# Reading a nanobody's interface with a DUF1883 protein

The target is a DUF1883 domain-containing protein from Alkalicoccus, and the sequence used here may be a single domain of it. The binding site spans several of its strands, a neighboring helix and a short loop.

Target sequence: MAQKQLYRYLREGDTLEVDADDEVQVYLMDLTNFRKYQSSQSFFRYGGKITRSPSRIKVPKTGPWYIVVNSSEHRKKPVHYTISFI

Starting nanobody: QVQLVESGGGLVQAGGSLRLSCAVSGRTSDIADVGWFRQAPGKEREFVATIDTFAGIPLYADSVKGRFTISRDTAKNMVFLQMNSLKIEDTALYYCAVELFRSRVTGNILDDFDYWGQGTQVTVSS

A model of the two together, with the target as the first chain:
Amino acid sequence: MAQKQLYRYLREGDTLEVDADDEVQVYLMDLTNFRKYQSSQSFFRYGGKITRSPSRIKVPKTGPWYIVVNSSEHRKKPVHYTISFI
Amino acid sequence: QVQLVESGGGLVQAGGSLRLSCAVSGRTSDIADVGWFRQAPGKEREFVATIDTFAGIPLYADSVKGRFTISRDTAKNMVFLQMNSLKIEDTALYYCAVELFRSRVTGNILDDFDYWGQGTQVTVSS
């Protein structure tokens, strides 16, 4: 799967608005859980599979967050997506 | 404004190692990620590695995992790419680039990076 990861400092009430032309997985994780995710351990995350656009993920707490996007690279064409922070 | 200067490229035999450096200057407080990208002749520019400016978490392209290591020296505003077990396929012009914080991110990693260096050539011979 294609993967993107990025860091953002976000505030409670902020929203990730995801627009995608096909199915995409968007996780929102604090650093502790992001490290667990990278180590294939049990982890907690917000968000999930995005099957409709736009979809919104609410930021639950002010602080640093990691956002991970996964889509299949083996599909006939890449998934086009945008994540807006509102 | 951010300025990027790559160095450390050169000619190296397959199986060898090389360390690239990127000096980052200007307004560095808005930088979210620093990355290395490469472009081989006749190919599109491709992602190699990124490192974030918060916890220093790296991300690697599958083709370089286990062989390349990205790192930062925050005191010197330097980013490095240690390249081990080099292959002929690693021959390319290597670019350092920065992604600033934005209100919008796309699925095209090249479009998300705002400032680019001039590049440093890495040539791997048999």

Residues are numbered sequentially along each chain, with no antibody numbering scheme. Nothing was measured in a lab: all structures and outcomes here are computed predictions.

In the starting model, the nanobody's CDR2 lay against target Tyr7, Leu31, Phe34, Pro64 and Tyr66. Its CDR3 made backbone hydrogen bonds with target Tyr81 and Ile83, and salt bridges with Lys4 and Arg8. Each trial made substitutions in the incumbent, the best design up to that point, and was compared with it.

## CDR3 along the target's strands

Trial 1 combined L100I with V105A, and the modelled interface deteriorated. Binder Val105 had nestled against target Lys4, Leu6 and Phe85, whereas alanine kept only the backbone bond to Ile83. Position 100 gave up just a glancing contact with target Arg8. The smaller side chain at 105 was the likelier cause, though the two were not separated.

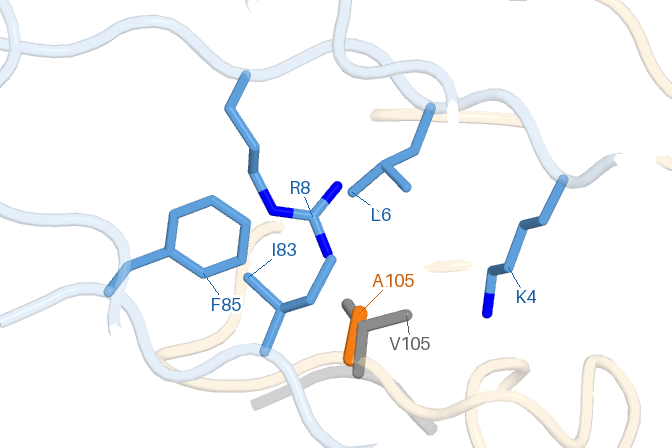
V105A is shown near target Lys4, Leu6, Ile83 and Phe85, with the old side chain gray, the new one orange and target residues blue. In every panel, a dashed line is a polar contact in that particular model; the description keeps to bonds found in a majority of the models.

Trial 2, N108P, ranked higher and became the incumbent. The asparagine had made no lasting contact, but proline rested against target Pro78 and His80. Its ring probably supplied nonpolar surface while stiffening the loop. Elsewhere, binder Glu99 switched its salt bridge from target Arg8 to Lys4.

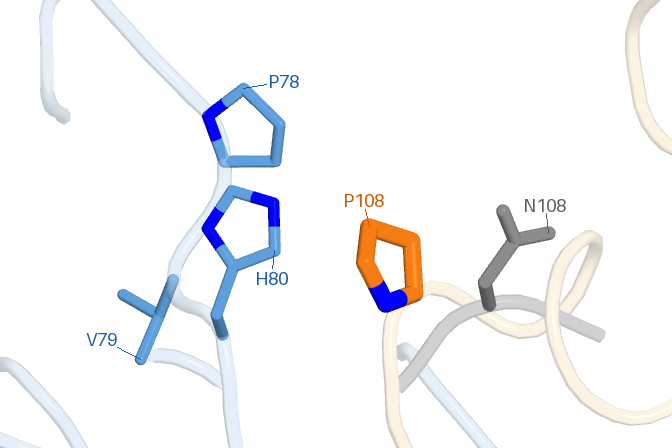
N108P is shown beside target Pro78, Val79 and His80.

With F101M and T106I in trial 3, predicted affinity rose, and both were carried forward. Binder Phe101 had touched target Tyr7 and Arg8, while methionine held only Arg8. Ile106, like the threonine before it, merely grazed the target. These contacts do not explain the gain.

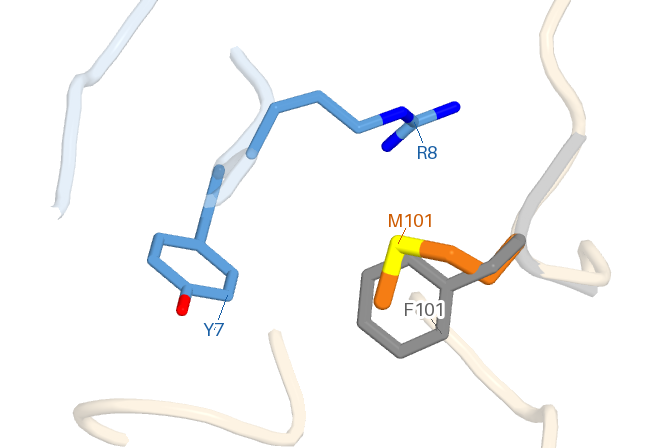
F101M is shown with target Tyr7 and Arg8.

## The aromatic patch and the strand edge

Trial 4 paired D52E with F54M and was predicted to be harmful. Binder Asp52 had hydrogen-bonded to target Tyr66, and the longer glutamate lost that bond. Binder Phe54 had reached target Tyr7, Pro64 and Tyr66, but methionine met only Tyr7. Either loss could have mattered on a patch that seems to suit a short acid and a flat ring.

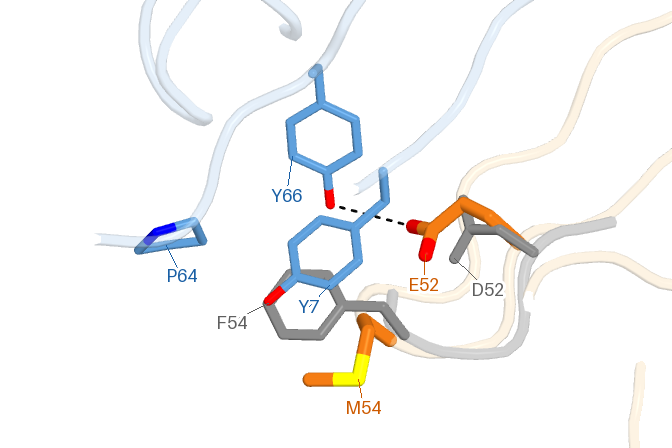
D52E and F54M are shown with target Tyr7, Pro64 and Tyr66.

In trial 5, L59I and V105I improved the modelled interface, giving a new incumbent. Where binder Val105 had touched target Lys4 and Leu6, isoleucine settled among Leu6, Ile67, Ile83 and Phe85, keeping the backbone bond to Ile83. Position 59 retained only its contact with target Gln5, and CDR1 residues Ala32 and Asp33 engaged target Tyr7. Better filling of the hydrophobic pocket is a plausible explanation, although neither substitution was tested alone.

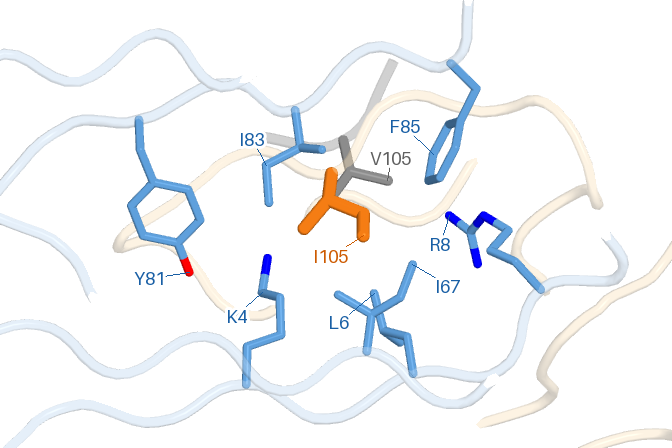
V105I is shown among target Leu6, Ile67, Ile83 and Phe85.

## Around the helix

Trial 6 tried I57F, and predicted affinity fell. Binder Ile57 had fitted between target Leu31, Phe34 and Tyr66. Phenylalanine kept Phe34 but traded the others for the polar helix residues Arg35 and Gln38, suggesting that the rigid ring did not fit the same recess.

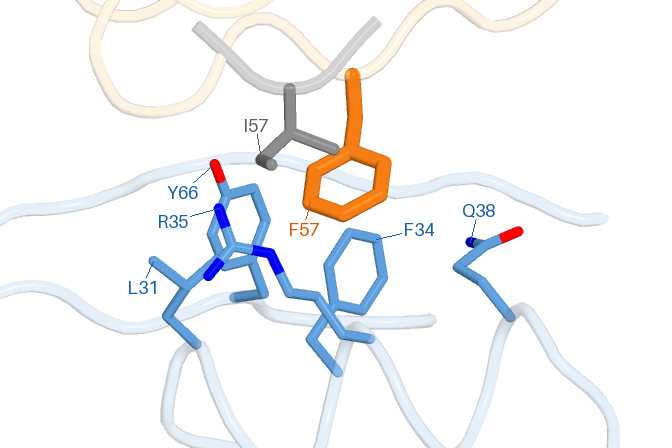
I57F is shown with target Leu31, Phe34, Arg35, Gln38 and Tyr66.

I57Y and R102E, in trial 7, ranked far lower. The complex could not be modelled with confidence, so only the old contacts offer clues. Tyrosine put another ring at binder position 57. Binder Arg102 had formed a salt bridge with target Asp14 and a hydrogen bond to the Phe85 backbone, and glutamate would be expected to repel that aspartate.

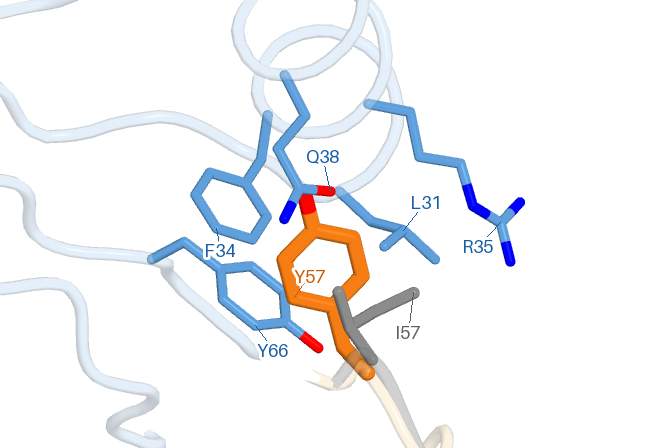
I57Y is shown near target Leu31, Phe34 and Tyr66, with the variant laid onto the earlier design's pose.

Trial 8 made the single substitution F54D, and the modelled interface deteriorated sharply. Binder Phe54 had covered target Tyr7, Leu31 and Pro64, whereas aspartate only brushed Tyr7 and Tyr9. The nanobody shifted, and CDR1 lost its hold on Tyr7. A small charged group was apparently a poor match for this largely nonpolar surface.

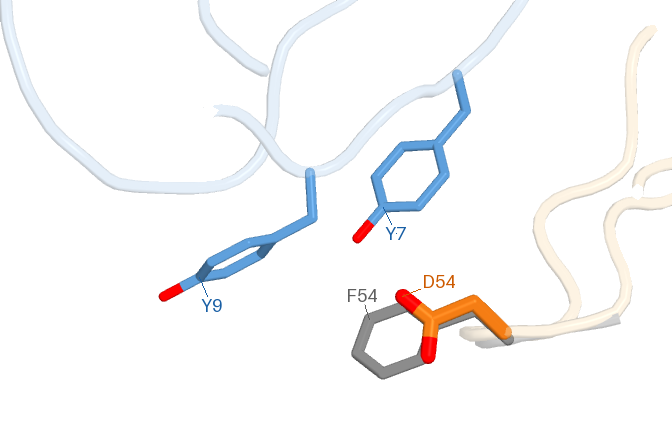
F54D is shown near target Tyr7 and Tyr9, with the old binder laid onto the new pose.

## CDR3 and the neighborhood of target Lys4

In trial 9, I106T and D112N together lowered predicted affinity by a large margin. Binder position 106 lost its backbone hydrogen bond to target Lys4 and leaned on Thr82 instead. Asn112 still touched Lys4 but, being neutral, could not keep the aspartate's salt bridge. Binder Glu99 picked up a bridge to that lysine, which evidently did not make up for the losses.

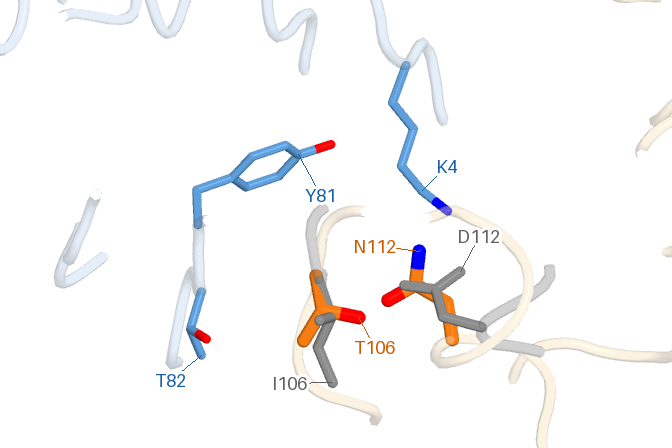
I106T and D112N are shown with target Lys4, Tyr81 and Thr82.

Trial 10, R104E with I105Y, was predicted to be very harmful and yielded no reliable binding arrangement. Binder Arg104 had lain across target Thr82 and Ser84, and glutamate reversed its charge. Tyrosine may also have been too large and polar for the pocket that binder Ile105 had filled.

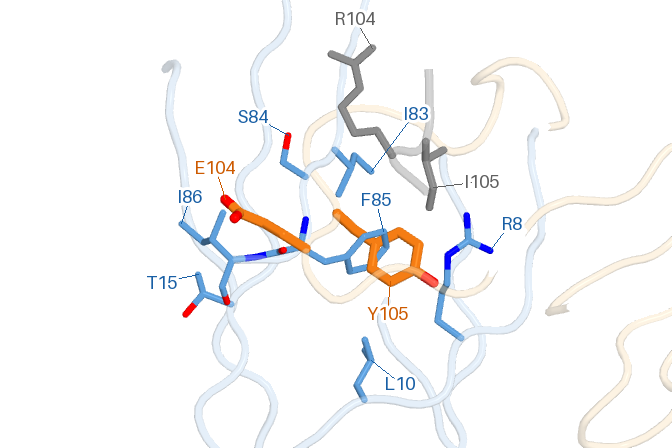
R104E and I105Y are shown near target Arg8, Ile83, Ser84 and Phe85, with the variant laid onto the earlier design's pose.

L100Q and I106V left the ranking about the same in trial 11, so the incumbent stayed. Binder Gln100 skimmed target Arg8 as leucine had, and Val106 preserved the backbone bond to target Lys4. The tolerance made sense, since neither side chain had been doing much packing.

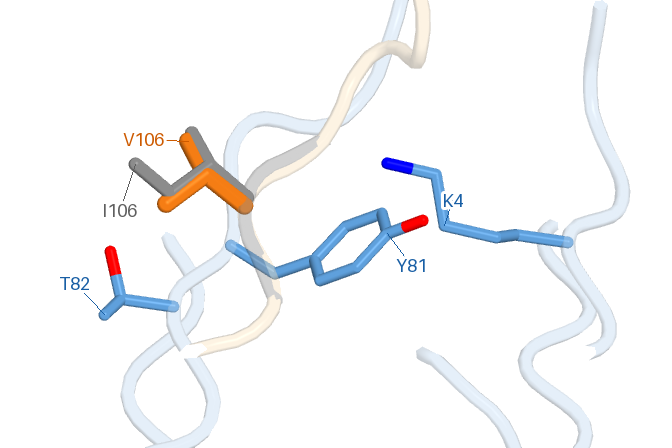
I106V is shown with target Lys4, Tyr81 and Thr82.

## CDR2 beside target Leu31

Trial 12 introduced A55T, which ranked far lower. Binder Ala55 had sat against target Leu31, and with threonine the nanobody could not be placed confidently. There may have been no room for a branched, partly polar side chain.

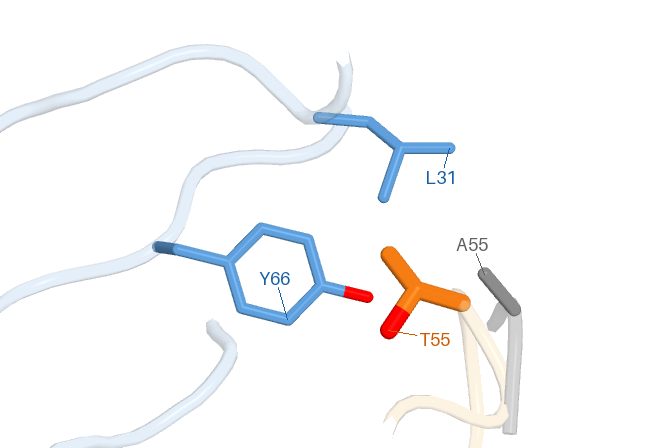
A55T is shown near target Leu31 and Tyr66, with the variant laid onto the earlier design's pose.

Predicted affinity fell steeply in trial 13, with I57L and P58S. Binder Leu57 kept target Phe34 and Tyr66 but lost Leu31, and Ser58 dropped proline's faint contact with target Gln38. Those changes look small for such a fall. Removing proline may have loosened the loop, but its share is unknown.

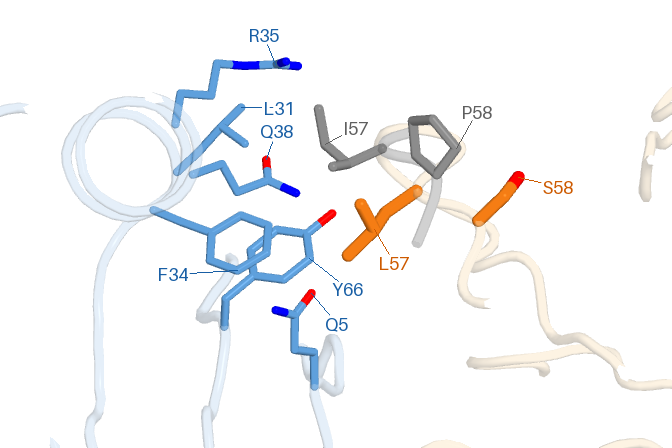
I57L and P58S are shown with target Leu31, Phe34, Gln38 and Tyr66.

## The target's last strand

Trial 14 tested I105N alone, and the modelled interface deteriorated severely, leaving no trustworthy pose. Binder Ile105 had been surrounded by target Leu6, Ile67, Ile83 and Phe85. Asparagine is similar in size, so the likely problem was burying a polar amide among side chains that cannot hydrogen-bond to it.

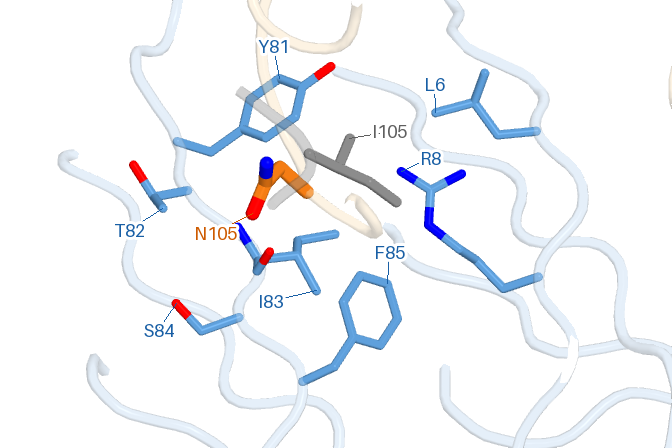
I105N is shown near target Leu6, Ile83 and Phe85, with the variant laid onto the earlier design's pose.

The pair in trial 15, R102N and G107M, ranked much lower, again without a dependable model. Asparagine lacked the charge and reach that binder Arg102 had used at target Asp14. Binder Gly107 had paired its backbone with target Tyr81, and adding a side chain could have crowded or distorted that pairing. Either might account for the result.

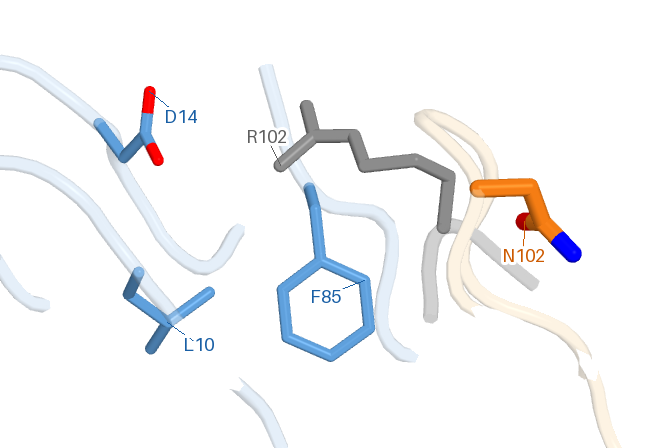
R102N is shown near target Leu10, Asp14 and Phe85, with the variant laid onto the earlier design's pose.

## The CDR2 hydrophobic contacts

Trial 16 brought F54W and I57M, which were predicted to be harmless but gave no clear gain, and the incumbent stood. Binder Trp54 kept target Tyr7 and Pro64 while losing Leu31. Met57 retained target Leu31, Phe34 and Tyr66 and added Arg35. An aromatic ring at 54 and a flexible nonpolar chain at 57 seemed to preserve the essential fit.

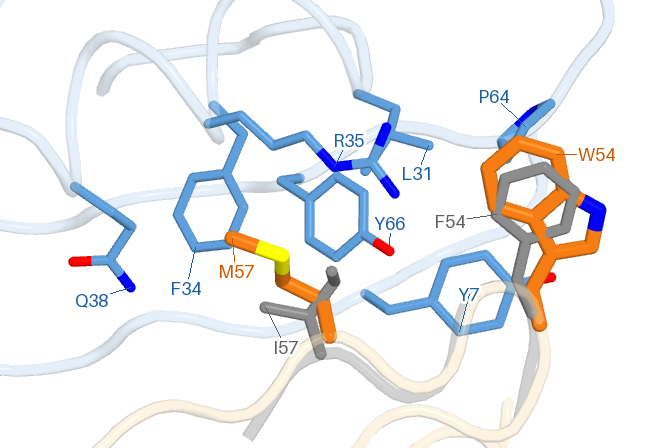
F54W and I57M are shown with target Tyr7, Leu31, Phe34, Arg35, Pro64 and Tyr66.

## What this target wants from a binder

The best design overall came from trial 5 and carried L59I, F101M, V105I, T106I and N108P. It ranked far above the start, with a confidently predicted interface.

Final nanobody: QVQLVESGGGLVQAGGSLRLSCAVSGRTSDIADVGWFRQAPGKEREFVATIDTFAGIPIYADSVKGRFTISRDTAKNMVFLQMNSLKIEDTALYYCAVELMRSRIIGPILDDFDYWGQGTQVTVSS

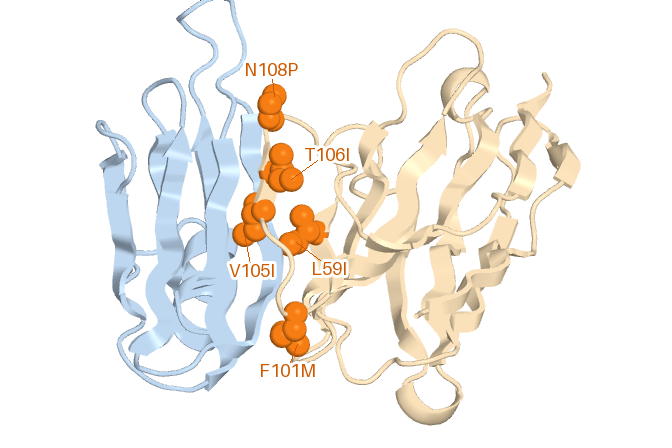
The whole final complex is shown with the target pale blue, the binder pale orange and side chains that differ from the start as orange spheres.

In CDR3, the predictions favor a medium-sized aliphatic residue at binder position 105, with isoleucine the best tried, filling the pocket of target Leu6, Ile67, Ile83 and Phe85. They favor keeping the backbone pairing from binder 105 and Gly107 to target Ile83 and Tyr81, with Pro108 against target Pro78 and His80. They also support binder Arg102 opposite target Asp14 and binder Asp112 opposite target Lys4, though those charges were only changed alongside other substitutions.

In CDR2, the predictions favor an aromatic residue at binder 54 over target Tyr7 and Pro64, and a small alanine at 55 beside target Leu31. Position 57 appears to suit isoleucine or methionine, reaching target Leu31, Phe34 and Tyr66, while binder Asp52 supplies a hydrogen bond to Tyr66.

The clearest things to avoid, each predicted to be harmful on its own, are aspartate at binder 54, threonine at 55, phenylalanine at 57 and asparagine at 105. Binder positions 100 and 106 appear to leave more room for variation.